# Antibody Fv variants against a Bacillus AMP-binding enzyme

The target was an AMP-binding enzyme from Bacillus.

Target sequence: MYAGEIEDVLLGITGVIEAVVFSEKDENRGEIIRAVIVKEVSRELVDIQKECRQKLISYKQPRNWTVLSRLPKKPNGKVDKMKLRAKLLGNKLYNM

Starting Fv, numbered sequentially along each chain: VH: QVQLQQSGPRLVRPSQTLSLTCAISGDSVSSSFRVWSWIRQSPSRGLEWLGRTLIFGRVYNYYAVSVKSRITVNPDTSRNQFTLQLNSVTPEDTALYYCARRDGESGSSRYFDYWGQGTLVTVSS VL: QSALTQPASVSGSPGQSITISCTGTSSDVGFQATVSWYQQHPDKAPKVLLYDTSDRPSGVSSRFSGSKSGNTASLTISGLQAEDQADYHCSSRALGPLLVFGGGTKLTVL

Backbone model:
């Protein structure tokens, strides 16, 4: 999967401040793409998603979207994908 | 071995278009996980990132706000190069222009591992 | 909005260690961004020394090290050599996809 290239395309969309892309399992489709973004408060998620559908062909498009106010970071400044995945998983388990 | 070789005119008159070319050897402008950028350097502003192009099925460009209305970056896969066009130049666009490659893999930092040799462009009547 | 702030110049003698600082706002270095460092000799293009704040590319001497604390990143050069005389630039990501550079630091080896 081309997560980094999808992230760069998302960052080019107006109002997207940060973007992290990774795959997750889906019972119907096998694997799907999740986009986790930080966006400008004034920009609506639905407009970002619309622009994304116009920029990326179908199999490259994120199907699941998460908006956060900030991304968890390691001390060196990189996104902490382990903490991020744990936060998303915890939310799912908590709501069962 | 990756090399970026720049070409273009060194003197441009005000109000004209500055055009530069960056030819790539040892890599492809369409390579996965590569982002191709233009950066300029002047005594008054130091190093200044101008914009980048990315080929990912389609061409995706992003430009610095300061030049967004005047800049175009185009990849050319047939010649394995990418170009800079900066319209309506003024003497404040006088600078040393560099092309550079950045790794586009997820989780990589935003640093430029290969640079062209630089082209000093003077904007003067 | 100014670029990342670096001292204009630093100096040191052969064998000494020196540190060059790079200070940003909360939306730059201190707002959890990674930092890269470049060395630039006269009439040459910049060459990357460090990325991801402290990582060295292959072929870069272990005399170059990097760290970050709060809004300030630091480049430390140990065992200073005459060949280290150059300009040094830091770079980081601003808000969104923008890249920014510091103003540069001229290192003089005495």
């Amino acid at each position: 999967m081309y997560a980094g290239e999808i992230e760069d395309v998302l960052l080019g969309i107006t109002g997207v401040i940060e973007a992290v892309v990774f795959s997750e399992k889906d019972e119907n489709r096998g694997e799907i793409i999740r986009a986790v973004i930080v966006k400008e408060v004034s920009r609506e998620l639905v407009d970002i998603q619309k622009e994304c559908r116009q920029k990326l062909i179908s199999y490259k498009q994120p199907r699941n979207w998460t908006v956060l106010s900030r991304l968890p970071k390691k001390p060196n400044g990189k996104v902490d994908k382990m903490k991020l995945r744990a936060k998303l998983l915890g939310n799912k388990l908590y709501n069962m | 071995q990756v090399q970026l070789q720049q070409s273009g005119p060194r003197l441009v008159r005000p109000s004209q278009t500055l055009s530069l070319t960056c030819a790539i050897s040892g890599d492809s402008v369409s390579s996965s996980f590569r982002v191709w950028s233009w950066i300029r350097q002047s005594p008054s502003r130091g190093l200044e990132w101008l914009g980048r192009t990315l080929i990912f099925g389609r061409v995706y460009n992003y430009y610095a706000v300061s030049v967004k209305s005047r800049i175009t970056v185009n990849p050319d896969t047939s010649r394995n190069q990418f170009t800079l066009q900066l319209n309506s130049v003024t003497p404040e666009d006088t600078a040393l222009y560099y092309c550079a490659r950045r790794d586009g893999e997820s989780g990589s930092s935003r640093y430029f591992d290969y640079w062209g040799q630089g082209t000093l462009v003077t904007v003067s009547s | 909005q100014s670029a990342l702030t670096q001292p204009a110049s630093v100096s040191g003698s052969p064998g000494q260690s020196i540190t060059i600082s790079c200070t940003g706002t909360s939306s730059d270095v201190g707002f959890q961004a990674t930092v890269s460092w470049y060395q630039q000799h006269p009439d040459k293009a910049p060459k990357v020394l460090l990325y991801d704040t402290s990582d060295r590319p292959s072929g870069v001497s272990s005399r170059f090290s990097g760290s970050k604390s709060g809004n300030t990143a630091s480049l430390t050069i140990s065992g200073l050599q005459a060949e280290d005389q150059a300009d040094y630039h830091c770079s980081s990501r601003a808000l969104g996809p923008l890249l920014v550079f510091g103003g540069g630091t001229k290192l003089t080896v005495l």

All structures and binding outcomes came from computation, not measurement.

## Design 1: VH Y60T

The Fv was altered by VH Y60T, and its predicted grip loosened sharply. In the starting baseline, this CDR-H2 tyrosine had rested against target Val9 and Lys55 and hydrogen-bonded to the Lys55 backbone. The variant could not be placed reliably; threonine was probably too short to reach those partners.

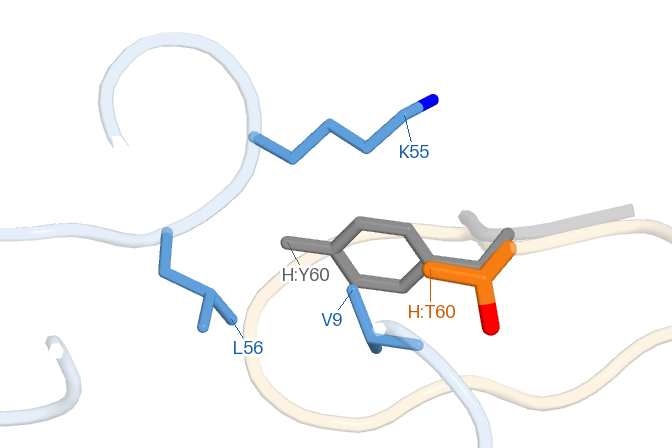
VH Y60T overlaid on the baseline pose, with the old side chain gray, the new one orange, and target Val9, Lys55 and Leu56 blue. Dashes in these pictures mark polar contacts in a single prediction; a bond that most other predictions lack is treated as absent in the text.

## Design 2: VH F33K

With VH F33K installed, the Fv was predicted to be a superior binder. The CDR-H1 phenylalanine had lain against target Tyr2 and Glu5, its backbone hydrogen-bonding to Glu5. Lysine instead formed a salt bridge with Glu5, while neighboring VH Ser32 gained packing and a hydrogen bond there. This helical glutamate apparently preferred charged and polar partners. The design became the baseline.

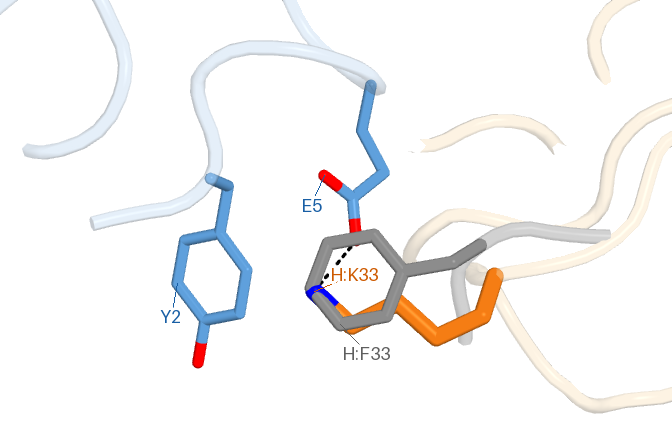
VH F33K beside target Tyr2 and Glu5.

## Design 3: VL T34L

Set against the baseline, VL T34L was far inferior in predicted binding. The CDR-L1 threonine had fitted against target loop residues Gly77 and Lys78. No dependable pose emerged for leucine, which may have been too large for so close an approach.

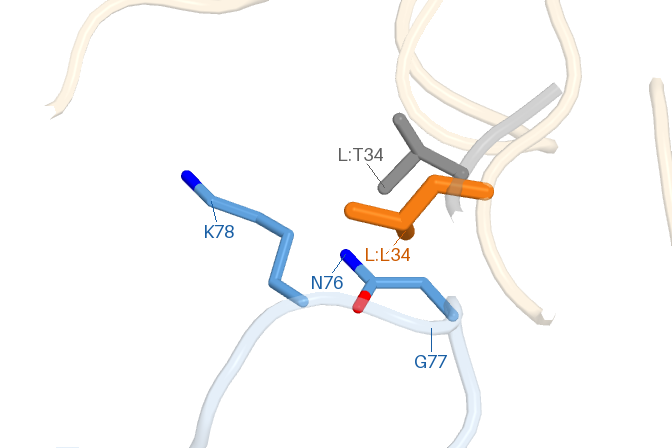
VL T34L overlaid on the baseline pose near target Asn76, Gly77 and Lys78.

## Design 4: VH R102Y and VL G96M

Two substitutions were made, VH R102Y and VL G96M, and computed binding declined steeply. VH Arg102 in CDR-H3 had formed a salt bridge with target Asp8, while VL Gly96 in CDR-L3 had only grazed target Leu11, Val16 and Ile17. The new arrangement was uncertain; lost charge pairing, crowding by methionine, or both could have been responsible.

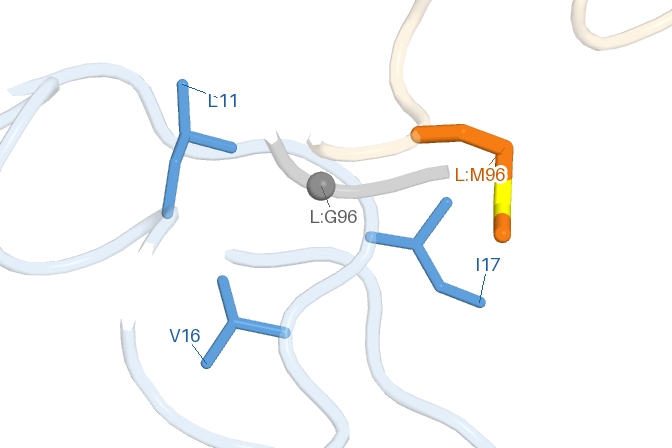
VL G96M overlaid on the baseline pose near target Leu11, Val16 and Ile17.

## Design 5: VH F56L

Predicted binding after VH F56L was far worse than the baseline's. The CDR-H2 phenylalanine had nestled among target Tyr2, Glu5, Ile6, Leu56 and Lys60. Leucine kept the hydrophobic character but gave no trustworthy pose, suggesting that the broad, flat ring mattered.

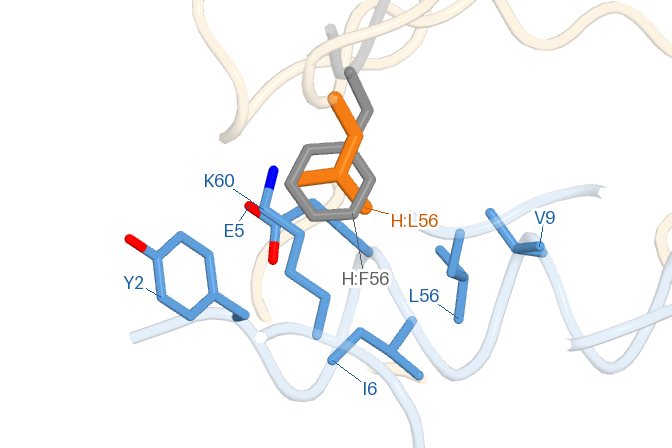
VH F56L among target Tyr2, Glu5, Ile6, Leu56 and Lys60.

## Design 6: VH S106Y and VL Q32K

The Fv was altered by VH S106Y and VL Q32K, which greatly loosened its modelled grip. VH Ser106 in CDR-H3 had touched target Ala3 and hydrogen-bonded to Glu7 and Lys81. VL Gln32 in CDR-L1 had bonded through its backbone to target Lys73. The variant's placement was unresolved. Tyrosine's bulk and repulsion between lysines were both plausible causes.

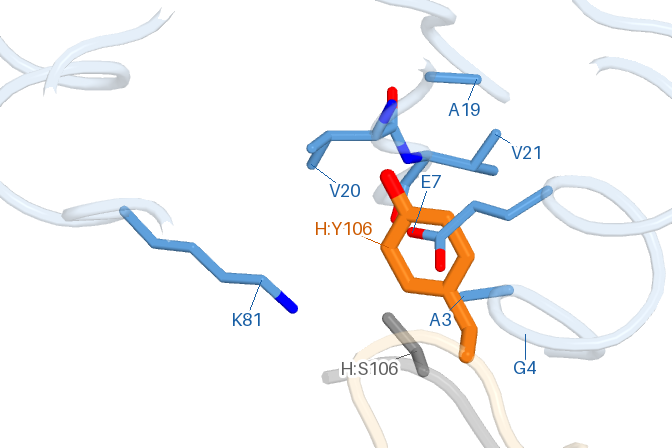
VH S106Y overlaid on the baseline pose near target Ala3, Glu7 and Lys81.

## Design 7: VL G96A

With VL G96A installed, the Fv was predicted to be a far inferior binder. Glycine's faint contact with target Leu11, Val16 and Ile17 did not explain this, and alanine yielded no reliable pose. CDR-L3 may have lacked room for even a methyl group, or needed a backbone shape that favors glycine.

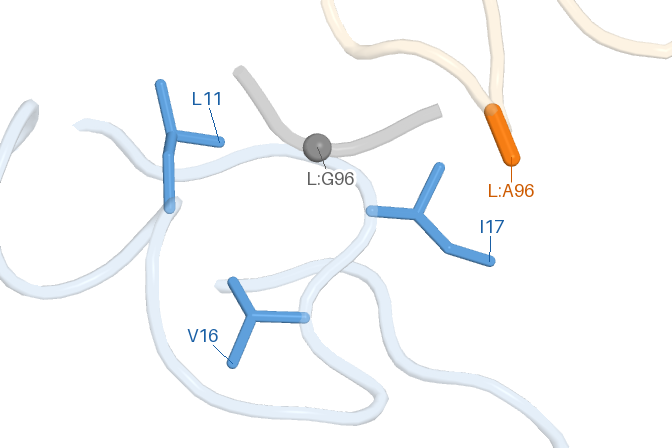
VL G96A overlaid on the baseline pose near target Leu11, Val16 and Ile17.

## Design 8: VH Y60W and VL D52W

Compared with the baseline, the design with VH Y60W and VL D52W was inferior in computed binding. VH Trp60 still met target Val9 and Lys55 and added Leu56, but lost the hydrogen bond to the Lys55 backbone. VL Trp52 in CDR-L2 stayed against target Lys78 without aspartate's salt bridge. VL Thr34 also lost its packing on Lys78, while VH Lys33 gained some on target Glu5. The added packing seemingly did not repay the combined losses.

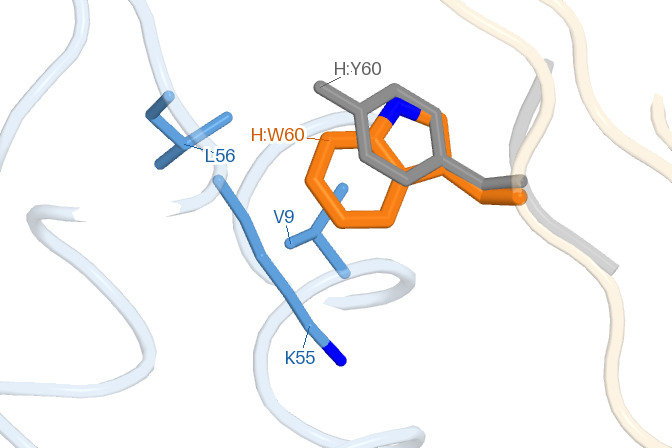
VH Y60W beside target Val9, Lys55 and Leu56.

## Design 9: VH L54D and VL G96E

VH L54D and VL G96E were introduced, and the predicted outcome was a large decline. VH Leu54 in CDR-H2 had brushed target Glu5 and Asp8, and VL Gly96 had skimmed target Leu11, Val16 and Ile17. No credible pose resulted. The acidic target surface may have repelled the new carboxylates, though losing glycine could have sufficed.

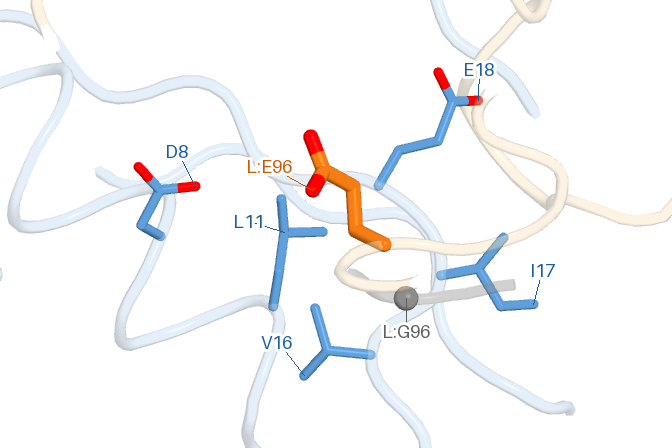
VL G96E overlaid on the baseline pose near target Asp8, Leu11, Ile17 and Glu18.

## Design 10: VH F56W

Modelled binding after VH F56W was much worse than the baseline's. Tryptophan could not be positioned with confidence where phenylalanine had met target Tyr2, Ile6 and Leu56. Since the smaller leucine had also fared badly, the site appeared selective for size and shape.

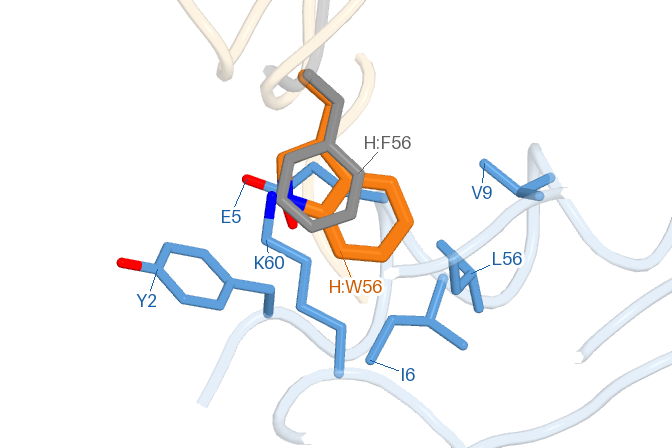
VH F56W overlaid on the baseline pose near target Tyr2, Ile6, Leu56 and Lys60.

## Design 11: VH R58S

The Fv was altered by VH R58S, and its predicted grip tightened. The CDR-H2 arginine had hydrogen-bonded to the backbone of target Gln54 and Lys55, whereas serine made no lasting contact. Contacts alone did not explain the gain; removing a flexible, positive side chain near target Lys55 may have helped. This became the baseline, retaining VH F33K.

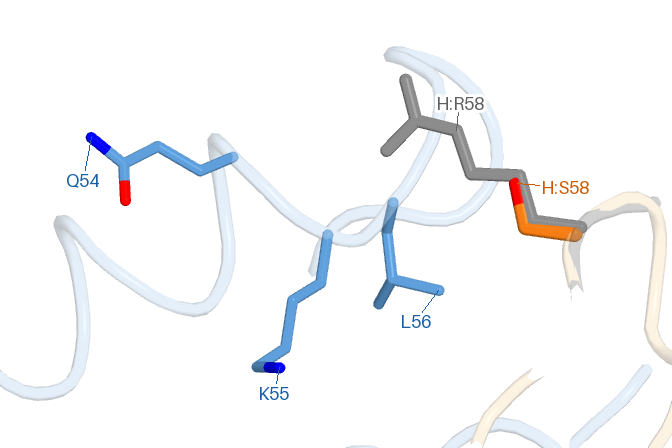
VH R58S beside target Gln54, Lys55 and Leu56.

## Design 12: VH S106L

With VH S106L installed, the Fv was expected to be a much poorer binder. Serine had sat against target Ala3, hydrogen-bonding to Glu7 and Lys81. Leucine, which gave no settled pose, offered bulk and no hydroxyl. As with tyrosine earlier, the result was consistent with a tight, polar site.

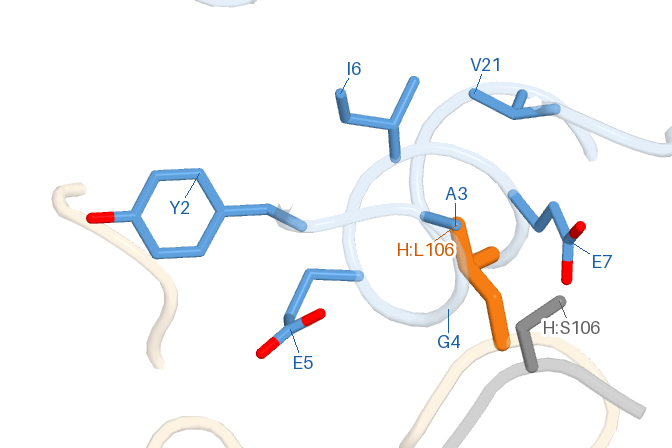
VH S106L overlaid on the baseline pose near target Ala3, Gly4 and Glu7.

## Design 13: VH K33S

Set against the baseline, VH K33S was far inferior in predicted binding. It removed the salt bridge to target Glu5 and left the pose uncertain. Serine presumably supplied neither lysine's charge nor the packing of the original phenylalanine.

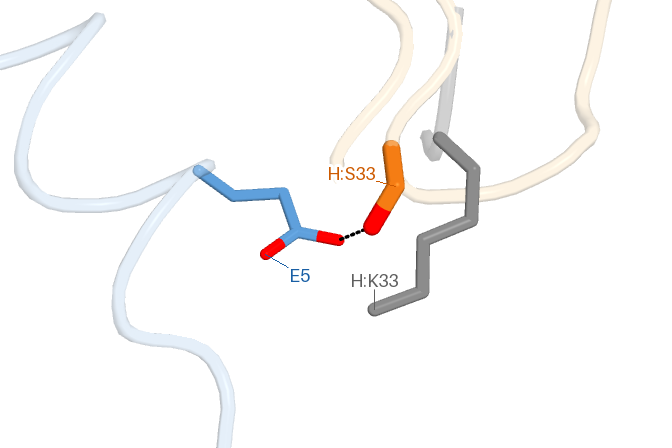
VH K33S beside target Glu5.

## Design 14: VH R110W and VL L95K

Two substitutions were made, VH R110W and VL L95K, and computed binding improved. In CDR-H3, VH Trp110 exchanged arginine's salt bridge with target Asp8 for hydrophobic contact with Leu11. In CDR-L3, VL Lys95 kept leucine's packing against target strand residue Ile17 and added a salt bridge to Glu40. Either or both could have produced the gain, and both entered the baseline.

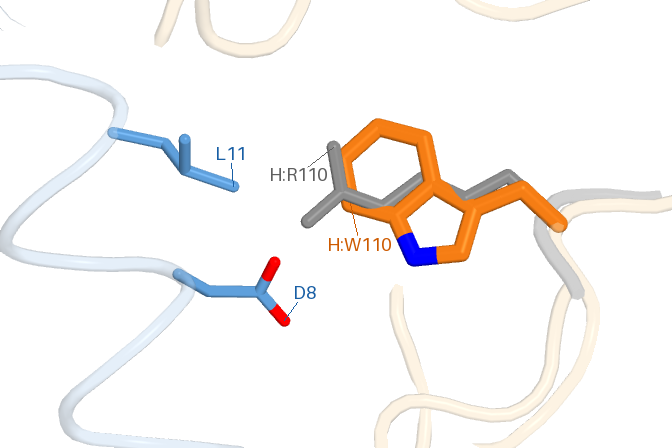
VH R110W beside target Asp8 and Leu11.

## Design 15: VH R52N

Predicted binding after VH R52N was far worse than the baseline's. The CDR-H2 arginine had hydrogen-bonded to the backbone of target Asp8; asparagine, probably too short, held no consistent contact. New hydrogen bonds from VH Tyr62 and VL Arg93 to the target backbone, at Asp8 and Ile17 respectively, did not compensate.

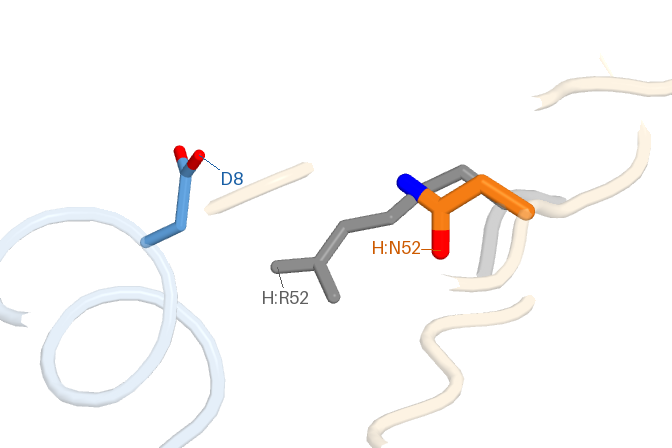
VH R52N beside target Asp8.

## Design 16: VH F56N and VL D52L

The Fv was altered by VH F56N and VL D52L, and its computed grip loosened severely. The pair removed both the ring seated by target Tyr2, Ile6 and Leu56 and the salt bridge to target Lys78. No reliable pose remained, and either loss could have contributed.

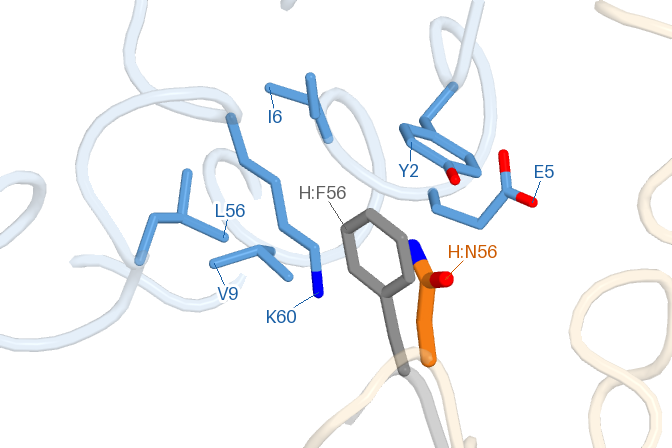
VH F56N overlaid on the baseline pose near target Tyr2, Ile6, Leu56 and Lys60.

## Design 17: VL D52L

With VL D52L alone, the Fv was predicted to be an inferior binder. Leucine still touched target Lys78, but the salt bridge vanished, as did a backbone hydrogen bond from VH Gly107 to that lysine. Packing apparently could not replace charge. The milder decline implied that VH F56N had deepened the preceding loss.

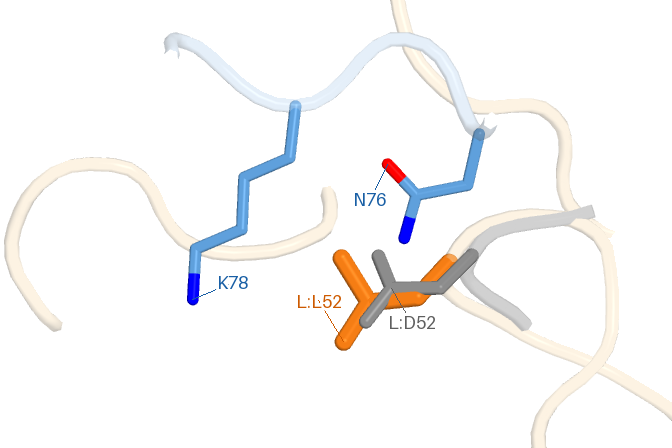
VL D52L beside target Asn76 and Lys78.

## The best design and what the predictions favored

Design 14, carrying VH F33K, VH R58S, VH R110W and VL L95K, ranked highest. Its interface was modelled with confidence, and its predicted binding was far better than that of the starting Fv.

Final sequence: VH: QVQLQQSGPRLVRPSQTLSLTCAISGDSVSSSKRVWSWIRQSPSRGLEWLGRTLIFGSVYNYYAVSVKSRITVNPDTSRNQFTLQLNSVTPEDTALYYCARRDGESGSSWYFDYWGQGTLVTVSS VL: QSALTQPASVSGSPGQSITISCTGTSSDVGFQATVSWYQQHPDKAPKVLLYDTSDRPSGVSSRFSGSKSGNTASLTISGLQAEDQADYHCSSRAKGPLLVFGGGTKLTVL

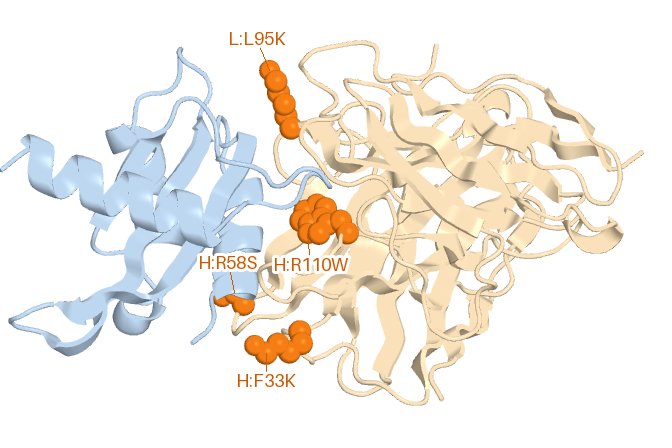
The final complex, with the target pale blue, the Fv pale orange, and side chains that differ from the start as orange spheres.

Along the target's acidic helix, the predictions favored long, basic side chains: VH Lys33 for Glu5, VH Arg52 for the Asp8 backbone, and VH Arg102, never varied alone, for its carboxylate. Beside them, they favored phenylalanine at VH 56 against target Tyr2, Ile6 and Leu56, and tyrosine at VH 60, which combined packing with a hydrogen bond to target Lys55. Target Lys78 was best served by acidic VL Asp52 and compact VL Thr34. VH Trp110 and VL Lys95 were favored as a pair, reaching target Leu11 and Glu40, and serine was preferred to arginine at VH 58.

The predictions disfavored enlarging VH Ser106, VL Thr34 or VL Gly96, resizing VH Phe56, shortening VH Lys33, Arg52 or Tyr60, and trading the charge at VL 52 for hydrophobic bulk.